# Designing an antibody Fv against a Streptomyces oxidoreductase-like protein

The target is a Gfo/Idh/MocA-like oxidoreductase N-terminal domain-containing protein from Streptomyces.

Target sequence (residues named without a prefix): MTGNPNAPLRVALVGYGLAGSVFHAPLIAATEGLTLDTVVTSNEERRAQARAEFPGVRFAASPDELWPRADELDLIVIASPTRPTSDSRRPPSRPVCR

Starting Fv (heavy chain H: and light chain L:, each numbered sequentially): VH: EVQLVESGGGLIQPGGSLRLSCAASGFSRRVGIMSWVRQAPGKGLEWVSVIYGETITGYADSVKGRFTISRDNSKNTLYLQMSSLRAEDTAVYYCARVKMGALDYWGQGTMVTVSS VL: DIQMTQSPFTLSASVGDRVTITCRASQSFIFMLNWYQQKPGKAPKLLIYAGSHLHSGVPSRFSGSESGTDFTLTISSLQPEDFATYYCQQADLLSYTFGQGTKVEIK

All structures and binding outcomes here are computer predictions, not measurements.

## CDR-L1 and CDR-H2

What happens when L:Ile30, which has no lasting contact with the target, becomes Val?

Predicted binding is essentially unchanged, so the starting Fv remains the working design. Valine finds no partner either, although the Fv shifts and H:Arg30 lets go of Pro5 and Ala7.

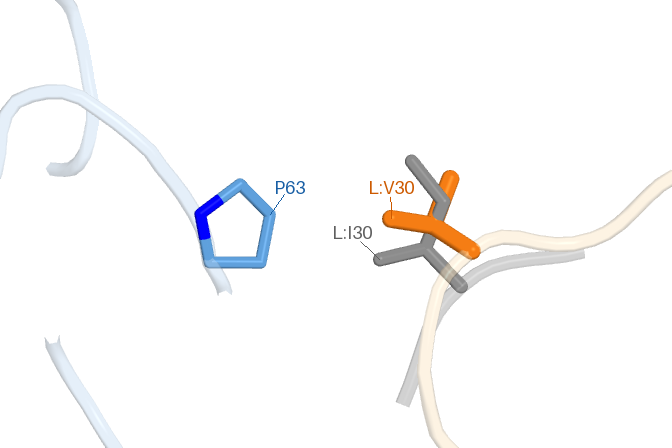
L:Ile30 to Val near Pro63, with the old binder overlaid on the new pose, the old side chain gray, the new orange and the target blue. Each close-up shows one of several predicted models, with close polar atoms joined by dashes; only those that persist from model to model count as bonds in the text.

What about H:Thr55 to Arg with L:Ile30 to Gly, when neither original residue holds the target?

The modelled interface improves, and both substitutions enter the working design. H:Arg55 forms a salt bridge with Glu32, while L:Gly30 makes no steady contact. The charge pair is a plausible cause, though this round cannot separate the two changes.

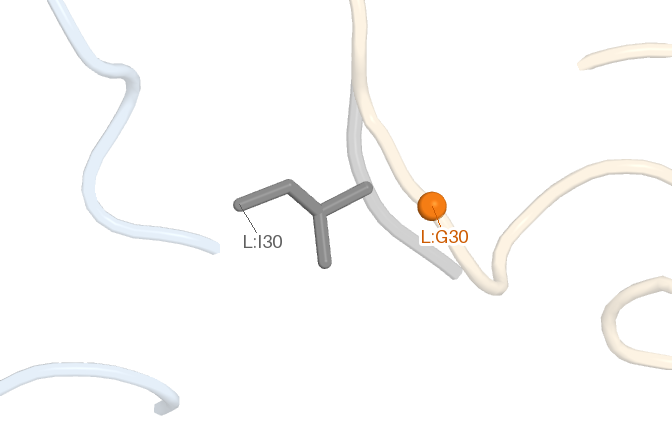
L:Ile30 to Gly, with the old binder overlaid on the new pose and no target residue close enough to draw.

Does it matter if H:Gly58, also without a target partner, becomes His?

Predicted affinity is higher, and the histidine is kept. It makes no steady contact, so any benefit seems indirect. H:Arg29 no longer lies near the similarly charged Arg10, which may ease repulsion.

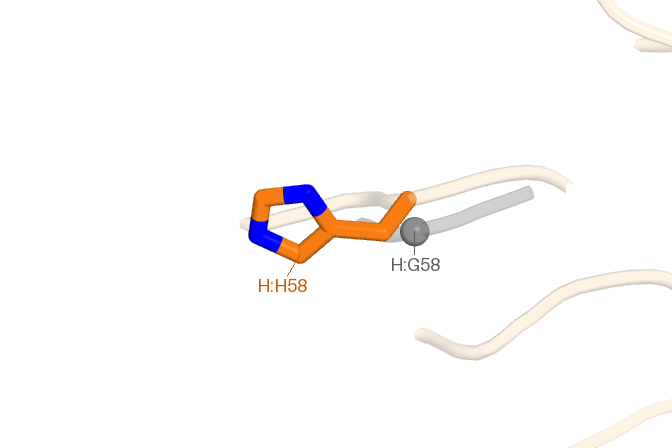
H:Gly58 to His, with no target residue close enough to draw.

## CDR-H3 and its neighbouring loops

H:Lys99 lies near Arg10, forms a salt bridge with Asp74 and hydrogen-bonds to the Ala70 and Leu73 backbones. What follows from H:Lys99 to Tyr, together with Thr for the unengaged L:Ser28?

The pair is predicted to destabilize the complex and is dropped. Tyrosine rests against Ala70 and keeps that hydrogen bond, but loses Leu73 and Asp74. Those losses probably outweigh a new backbone bond between L:Thr28 and Thr82.

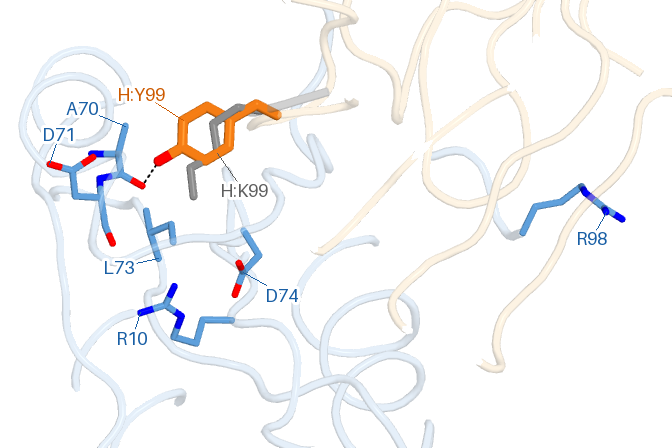
H:Lys99 to Tyr among Arg10, Ala70, Leu73 and Asp74.

H:Arg30 bonds to the Ala7 and Pro8 backbones, pairs with Asp74 and sits near Arg10. H:Gly53 grazes Leu9, and H:Gly101 has no partner. How do H:Arg30 to Gly, H:Gly53 to Thr and H:Gly101 to Asn fare?

Predicted binding is improved, and all three join the working design. H:Gly30 gives up the arginine's contacts, H:Thr53 settles against Gly33, and H:Asn101 lies against Ile76 and hydrogen-bonds to its backbone. In the shifted pose, H:Arg29 meets Arg10 and H:Asn73 bonds to Asn6. An amide suits exposed strand backbone, which may help, but no single substitution can be credited.

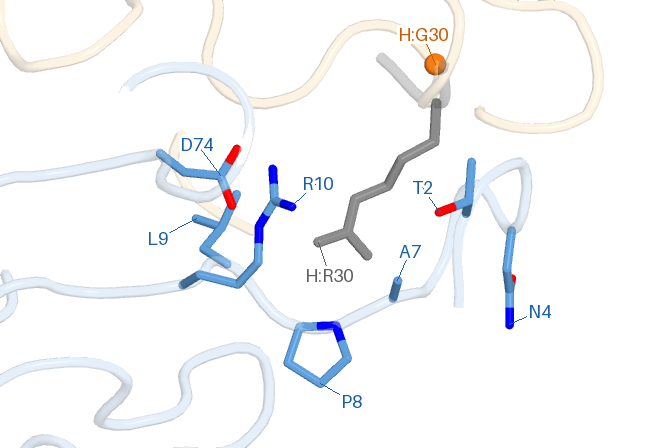
H:Arg30 to Gly beside Ala7, Pro8, Arg10 and Asp74.

H:Tyr52 covers Leu9 and Leu75, while H:Met100 nestles among Trp67, Ala70, Leu73 and Ile76. What comes of H:Tyr52 to Ile with H:Met100 to Leu?

Predicted affinity stays about level, and neither is adopted. Isoleucine only brushes Leu9 and Leu34. Leucine keeps methionine's contacts, including a backbone bond to Asp74, and adds packing against Asp74 and Leu75, perhaps offsetting the lost ring.

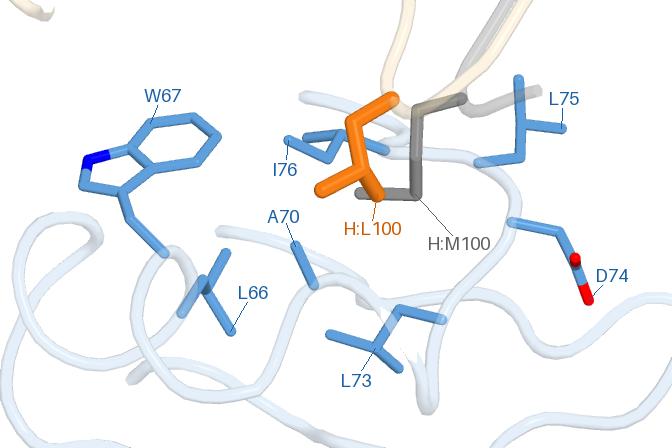
H:Met100 to Leu among Trp67, Ala70, Leu73, Asp74, Leu75 and Ile76.

## CDR-H1 and CDR-H2

H:Ser28 skims Thr2 and Gly3, while H:Val31 and L:Asp92 hold nothing. What is the effect of H:Ser28 to Thr, H:Val31 to Met and L:Asp92 to Leu?

The modelled interface is about as good as before, and the working design stands. H:Thr28 gains a backbone bond to Gly3, and the others stay unengaged. A bond to a probably mobile terminus may be worth little.

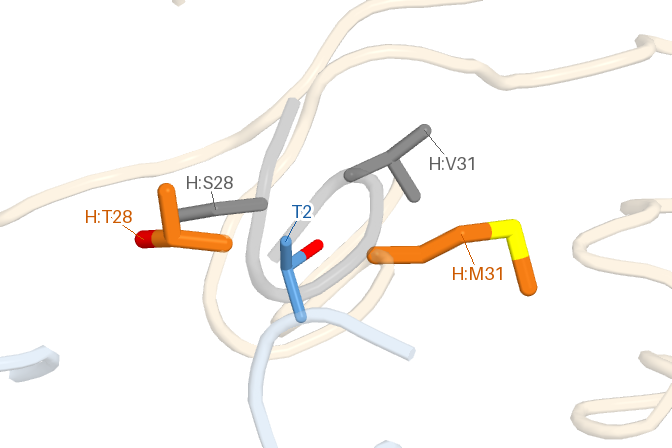
H:Ser28 to Thr and H:Val31 to Met, with Thr2.

H:Ile33 and H:Tyr52 share Leu9 and Leu75, H:Ile33 also meets Asp74, and H:Arg55 pairs with Glu32. What do H:Ile33 to Leu, H:Tyr52 to Lys and H:Arg55 to Tyr do?

Predicted binding is reduced, and the set is discarded. H:Leu33 loses Asp74, H:Lys52 retains only Leu75, and H:Tyr55 has no partner. The missing salt bridge and a charge placed beside nonpolar leucines could both contribute.

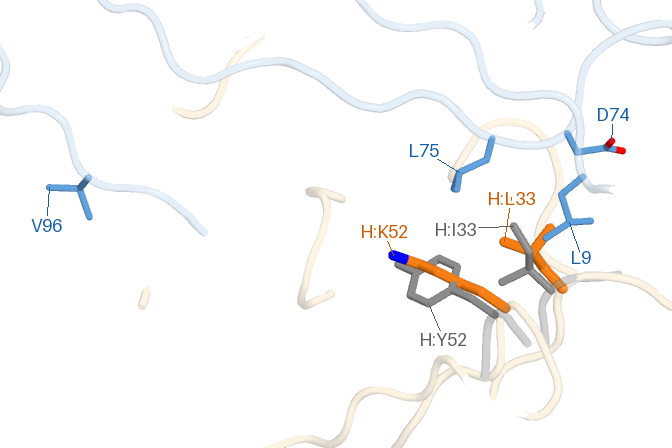
H:Ile33 to Leu and H:Tyr52 to Lys beside Leu9, Asp74 and Leu75.

H:Arg29 leans against Arg10 despite their shared charge. What if it becomes Val?

The modelled interface deteriorates, so arginine stays. Valine makes no steady contact, and as the Fv shifts, H:Asn73 leaves Pro5 and L:His53 loses its bond to Asp64. The long side chain's packing seems to outweigh any repulsion in this pose.

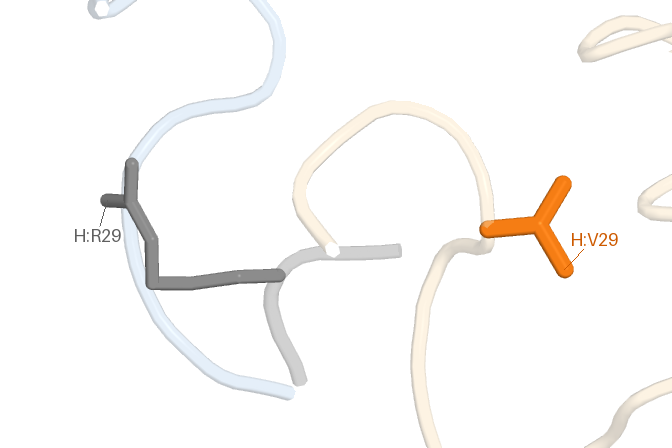
H:Arg29 to Val, with the old binder overlaid on the new pose and no target residue close enough to draw.

H:Ile56 only grazes Thr31. How does Leu compare?

Predicted binding hardly changes, and isoleucine remains. Leucine brushes Leu34 and Cys97 instead, apparently exchanging one marginal fit for another.

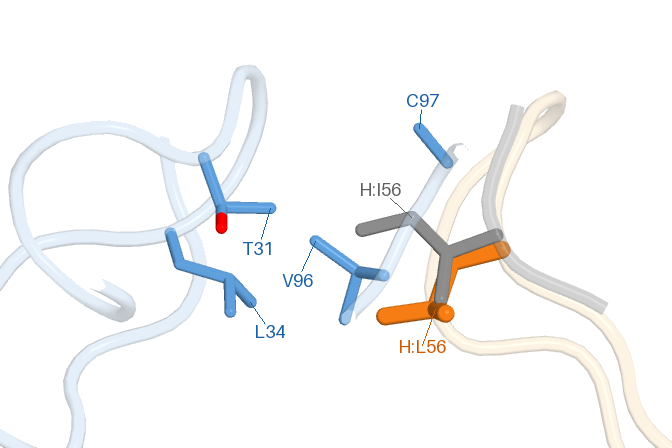
H:Ile56 to Leu near Thr31, Leu34 and Cys97.

And H:Val31 to Met alone, where valine has no steady partner?

Predicted affinity is much the same, so the substitution is not kept. The longer side chain still does not engage the target.

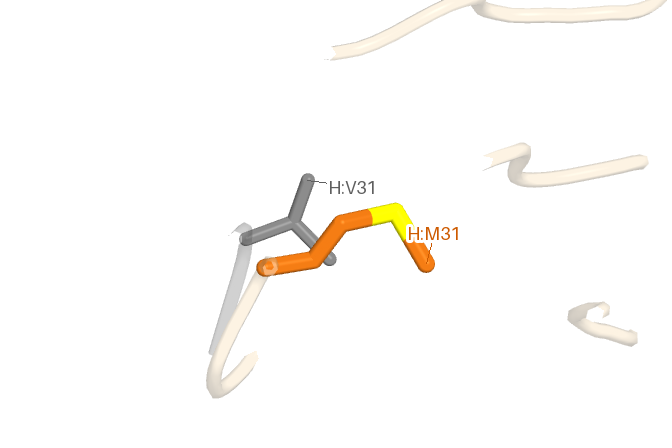
H:Val31 to Met, with no target residue close enough to draw.

## The loops facing Leu9, Arg10 and Asp74

H:Arg29 rests on Arg10, H:Lys99 holds Ala70, Leu73 and Asp74, and L:Ser28 now skims Arg90. What results from H:Arg29 to Tyr, H:Lys99 to Asp and L:Ser28 to Tyr?

Predicted affinity is far lower, and none is retained. H:Tyr29 merely grazes Pro5. H:Asp99 loses lysine's bonds and brings negative charge beside Asp74, a likely penalty. L:Tyr28 gains packing along Pro81, Thr82 and Arg83 without rescuing the design.

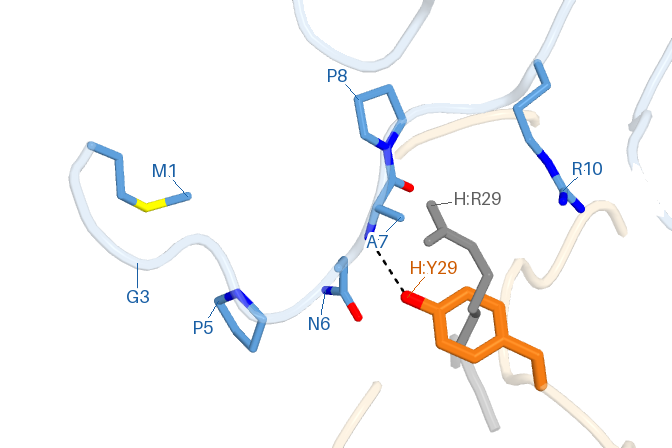
H:Arg29 to Tyr near Pro5, Asn6 and Arg10.

H:Thr53 sits against Gly33, H:His58 is free, and L:Phe29 lightly touches Ile78. How does the complex respond to H:Thr53 to Phe, H:His58 to Met and L:Phe29 to Tyr?

These substitutions are predicted to destabilize it and are left out. H:Phe53 spreads over Asn6, Glu32 and Gly33, H:Met58 reaches Cys97, and L:Tyr29 meets Pro81. However, L:Phe31 loses Trp67 and L:His53 loses Asp64, suggesting that the new contacts come at the expense of the fit on the target's helix.

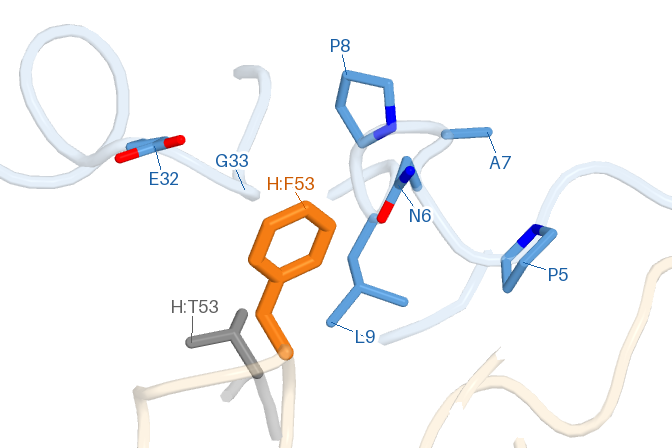
H:Thr53 to Phe beside Asn6, Glu32 and Gly33.

H:Gly32 brushes Leu9, next to where H:Ile33 and H:Tyr52 cover Leu9 and Leu75. What about H:Gly32 to Trp, H:Ile33 to Pro and H:Tyr52 to Phe?

This round reduces predicted binding, leaving the working design as it is. Tryptophan scarcely reaches Asp74, proline keeps only Leu9, and phenylalanine keeps only Leu75. Thinner coverage of the leucines may be responsible, and proline could also distort the backbone.

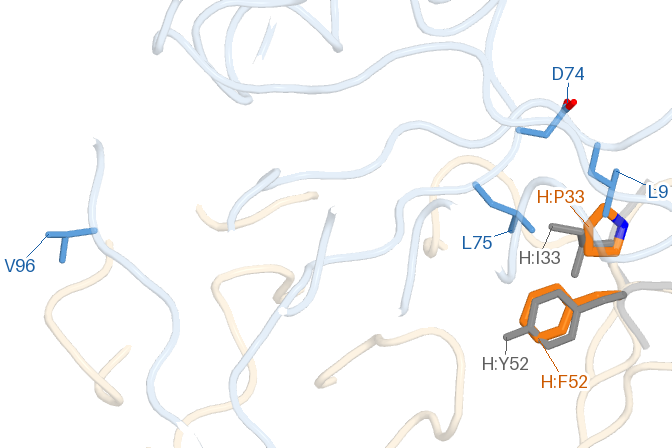
H:Ile33 to Pro and H:Tyr52 to Phe beside Leu9, Asp74 and Leu75.

At that same leucine patch and the lysine paired with Asp74, what follows from H:Ile33 to Tyr, H:Tyr52 to Leu and H:Lys99 to Asn?

The modelled interface deteriorates sharply, and all three are dropped. H:Tyr33 still covers Leu9 and Leu75, but H:Leu52 and H:Asn99 make only glancing contacts, and L:Phe31 loses Pro63, Trp67 and Ile78. Losing lysine's bonds probably contributes, even though H:Arg29 now pairs with Asp74.

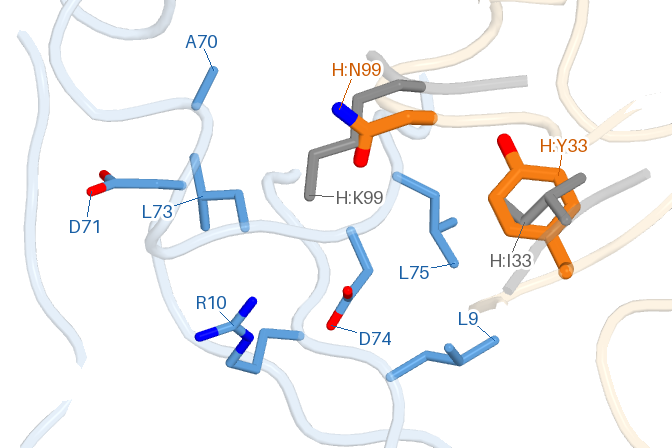
H:Lys99 to Asn and H:Ile33 to Tyr among Leu9, Ala70, Leu73, Asp74 and Leu75.

## The light-chain rim and CDR-H2

L:Asp92 has no lasting target contact. What does Tyr do there?

It leaves predicted binding about unchanged and is not adopted. The ring lies against Ile78 and Pro81, but L:Leu93 leaves Leu75, and hydrogen bonds to Asn6 and Asp64 disappear. Gains and losses may cancel.

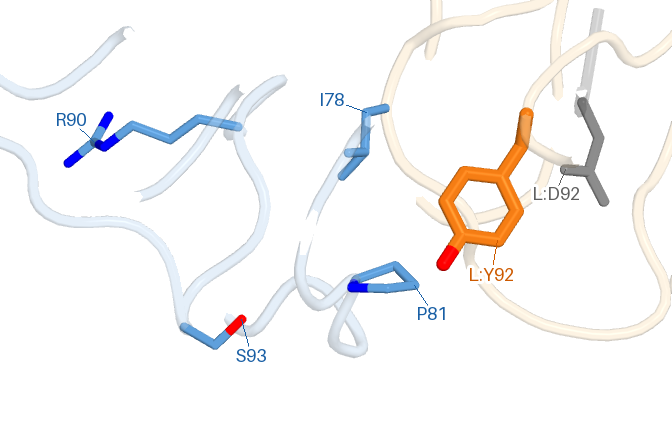
L:Asp92 to Tyr near Ile78 and Pro81.

H:Ile56 and L:Ser28 just reach Thr31 and Arg90, respectively. What happens with H:Ile56 to Met and L:Ser28 to Arg?

There is little change in predicted affinity, and neither is carried forward. Methionine skims Leu34, while arginine brushes Thr85 and Asp87 without forming a salt bridge. Both remain peripheral.

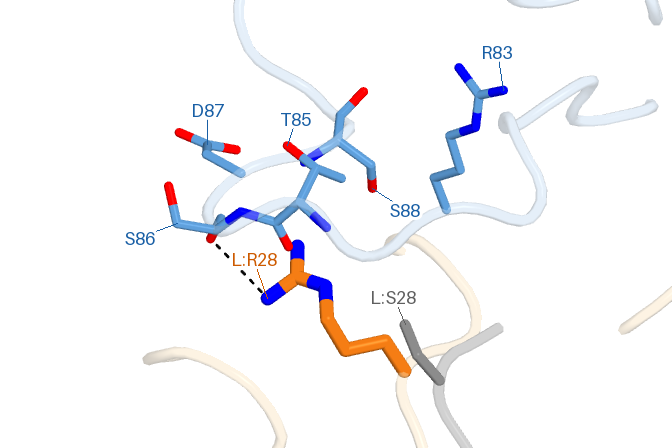
L:Ser28 to Arg near Thr85 and Asp87.

H:Gly32 grazes Leu9, H:Thr53 rests on Gly33, and L:Leu94 brushes Val96. How do H:Gly32 to Ile, H:Thr53 to Lys and L:Leu94 to Pro fare?

Predicted affinity is lower, so the working design stands. H:Ile32 and H:Lys53 both meet Leu9, and the lysine keeps Gly33 while bonding to the Pro5 and Ala7 backbones. L:Pro94 has no partner, H:Asn73 loses Pro5 and Asn6, and L:His53 loses Asp64. The contacts do not clearly explain the result, though removing a glycine or adding a proline may strain the loops.

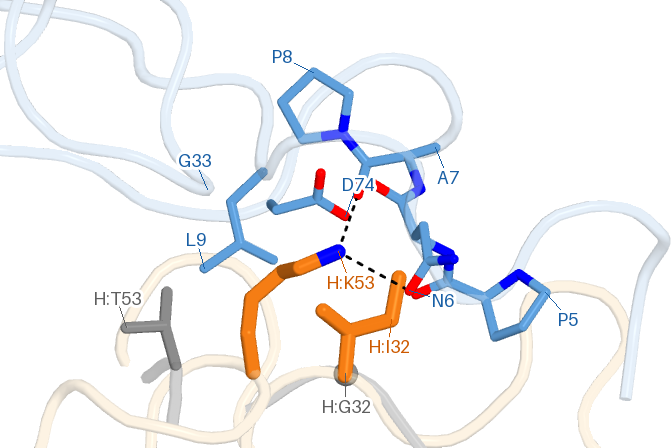
H:Thr53 to Lys and H:Gly32 to Ile near Pro5, Ala7, Leu9 and Gly33, with the old binder overlaid on the new pose.

## The whole interface

The best design comes from round five, with predicted binding far better than at the start. It carries H:Arg30 to Gly, H:Gly53 to Thr, H:Thr55 to Arg, H:Gly58 to His, H:Gly101 to Asn and L:Ile30 to Gly.

Final Fv: VH: EVQLVESGGGLIQPGGSLRLSCAASGFSRGVGIMSWVRQAPGKGLEWVSVIYTERITHYADSVKGRFTISRDNSKNTLYLQMSSLRAEDTAVYYCARVKMNALDYWGQGTMVTVSS VL: DIQMTQSPFTLSASVGDRVTITCRASQSFGFMLNWYQQKPGKAPKLLIYAGSHLHSGVPSRFSGSESGTDFTLTISSLQPEDFATYYCQQADLLSYTFGQGTKVEIK

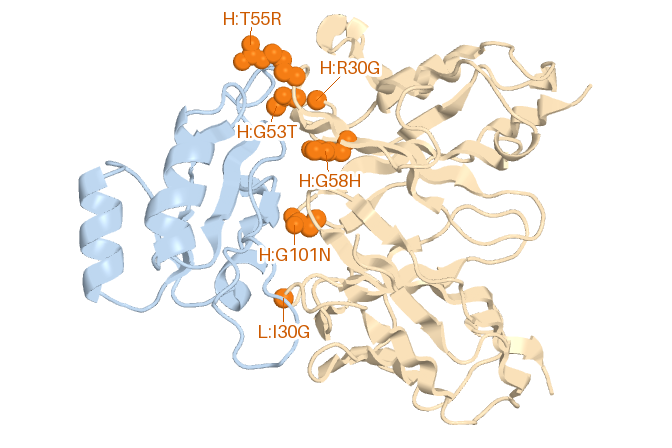
The final complex, with the target pale blue, the binder pale orange and side chains that differ from the start as orange spheres.

What does this target want from a binder?

The predictions favor nonpolar coverage of Leu9, Leu75, Ile76 and the helix bearing Trp67. H:Ile33 and H:Tyr52 cover the leucines, H:Met100 fits between helix and strand, and L:Phe31, L:Tyr49, L:Ala50 and L:His53 surround Trp67. H:Ile52 and H:Leu100 are tolerated as a pair.

Around that core, they favor positive charges at H:Lys99 and H:Arg55 for Asp74 and Glu32, an amide at H:Asn101 for the Ile76 backbone, a compact H:Thr53 against Gly33, and the long H:Arg29 against Arg10. Only the preferences for H:Arg29 over valine and the noncontacting H:His58 over glycine rest on single substitutions; the others are inferred from contacts and combined changes.

The predictions argue against replacing H:Lys99 or H:Ile33, or enlarging H:Thr53, since every combination that does so lowers predicted affinity. Extra contacts at the rim bring no predicted gain in the rounds where they accompany a loss of these core interactions.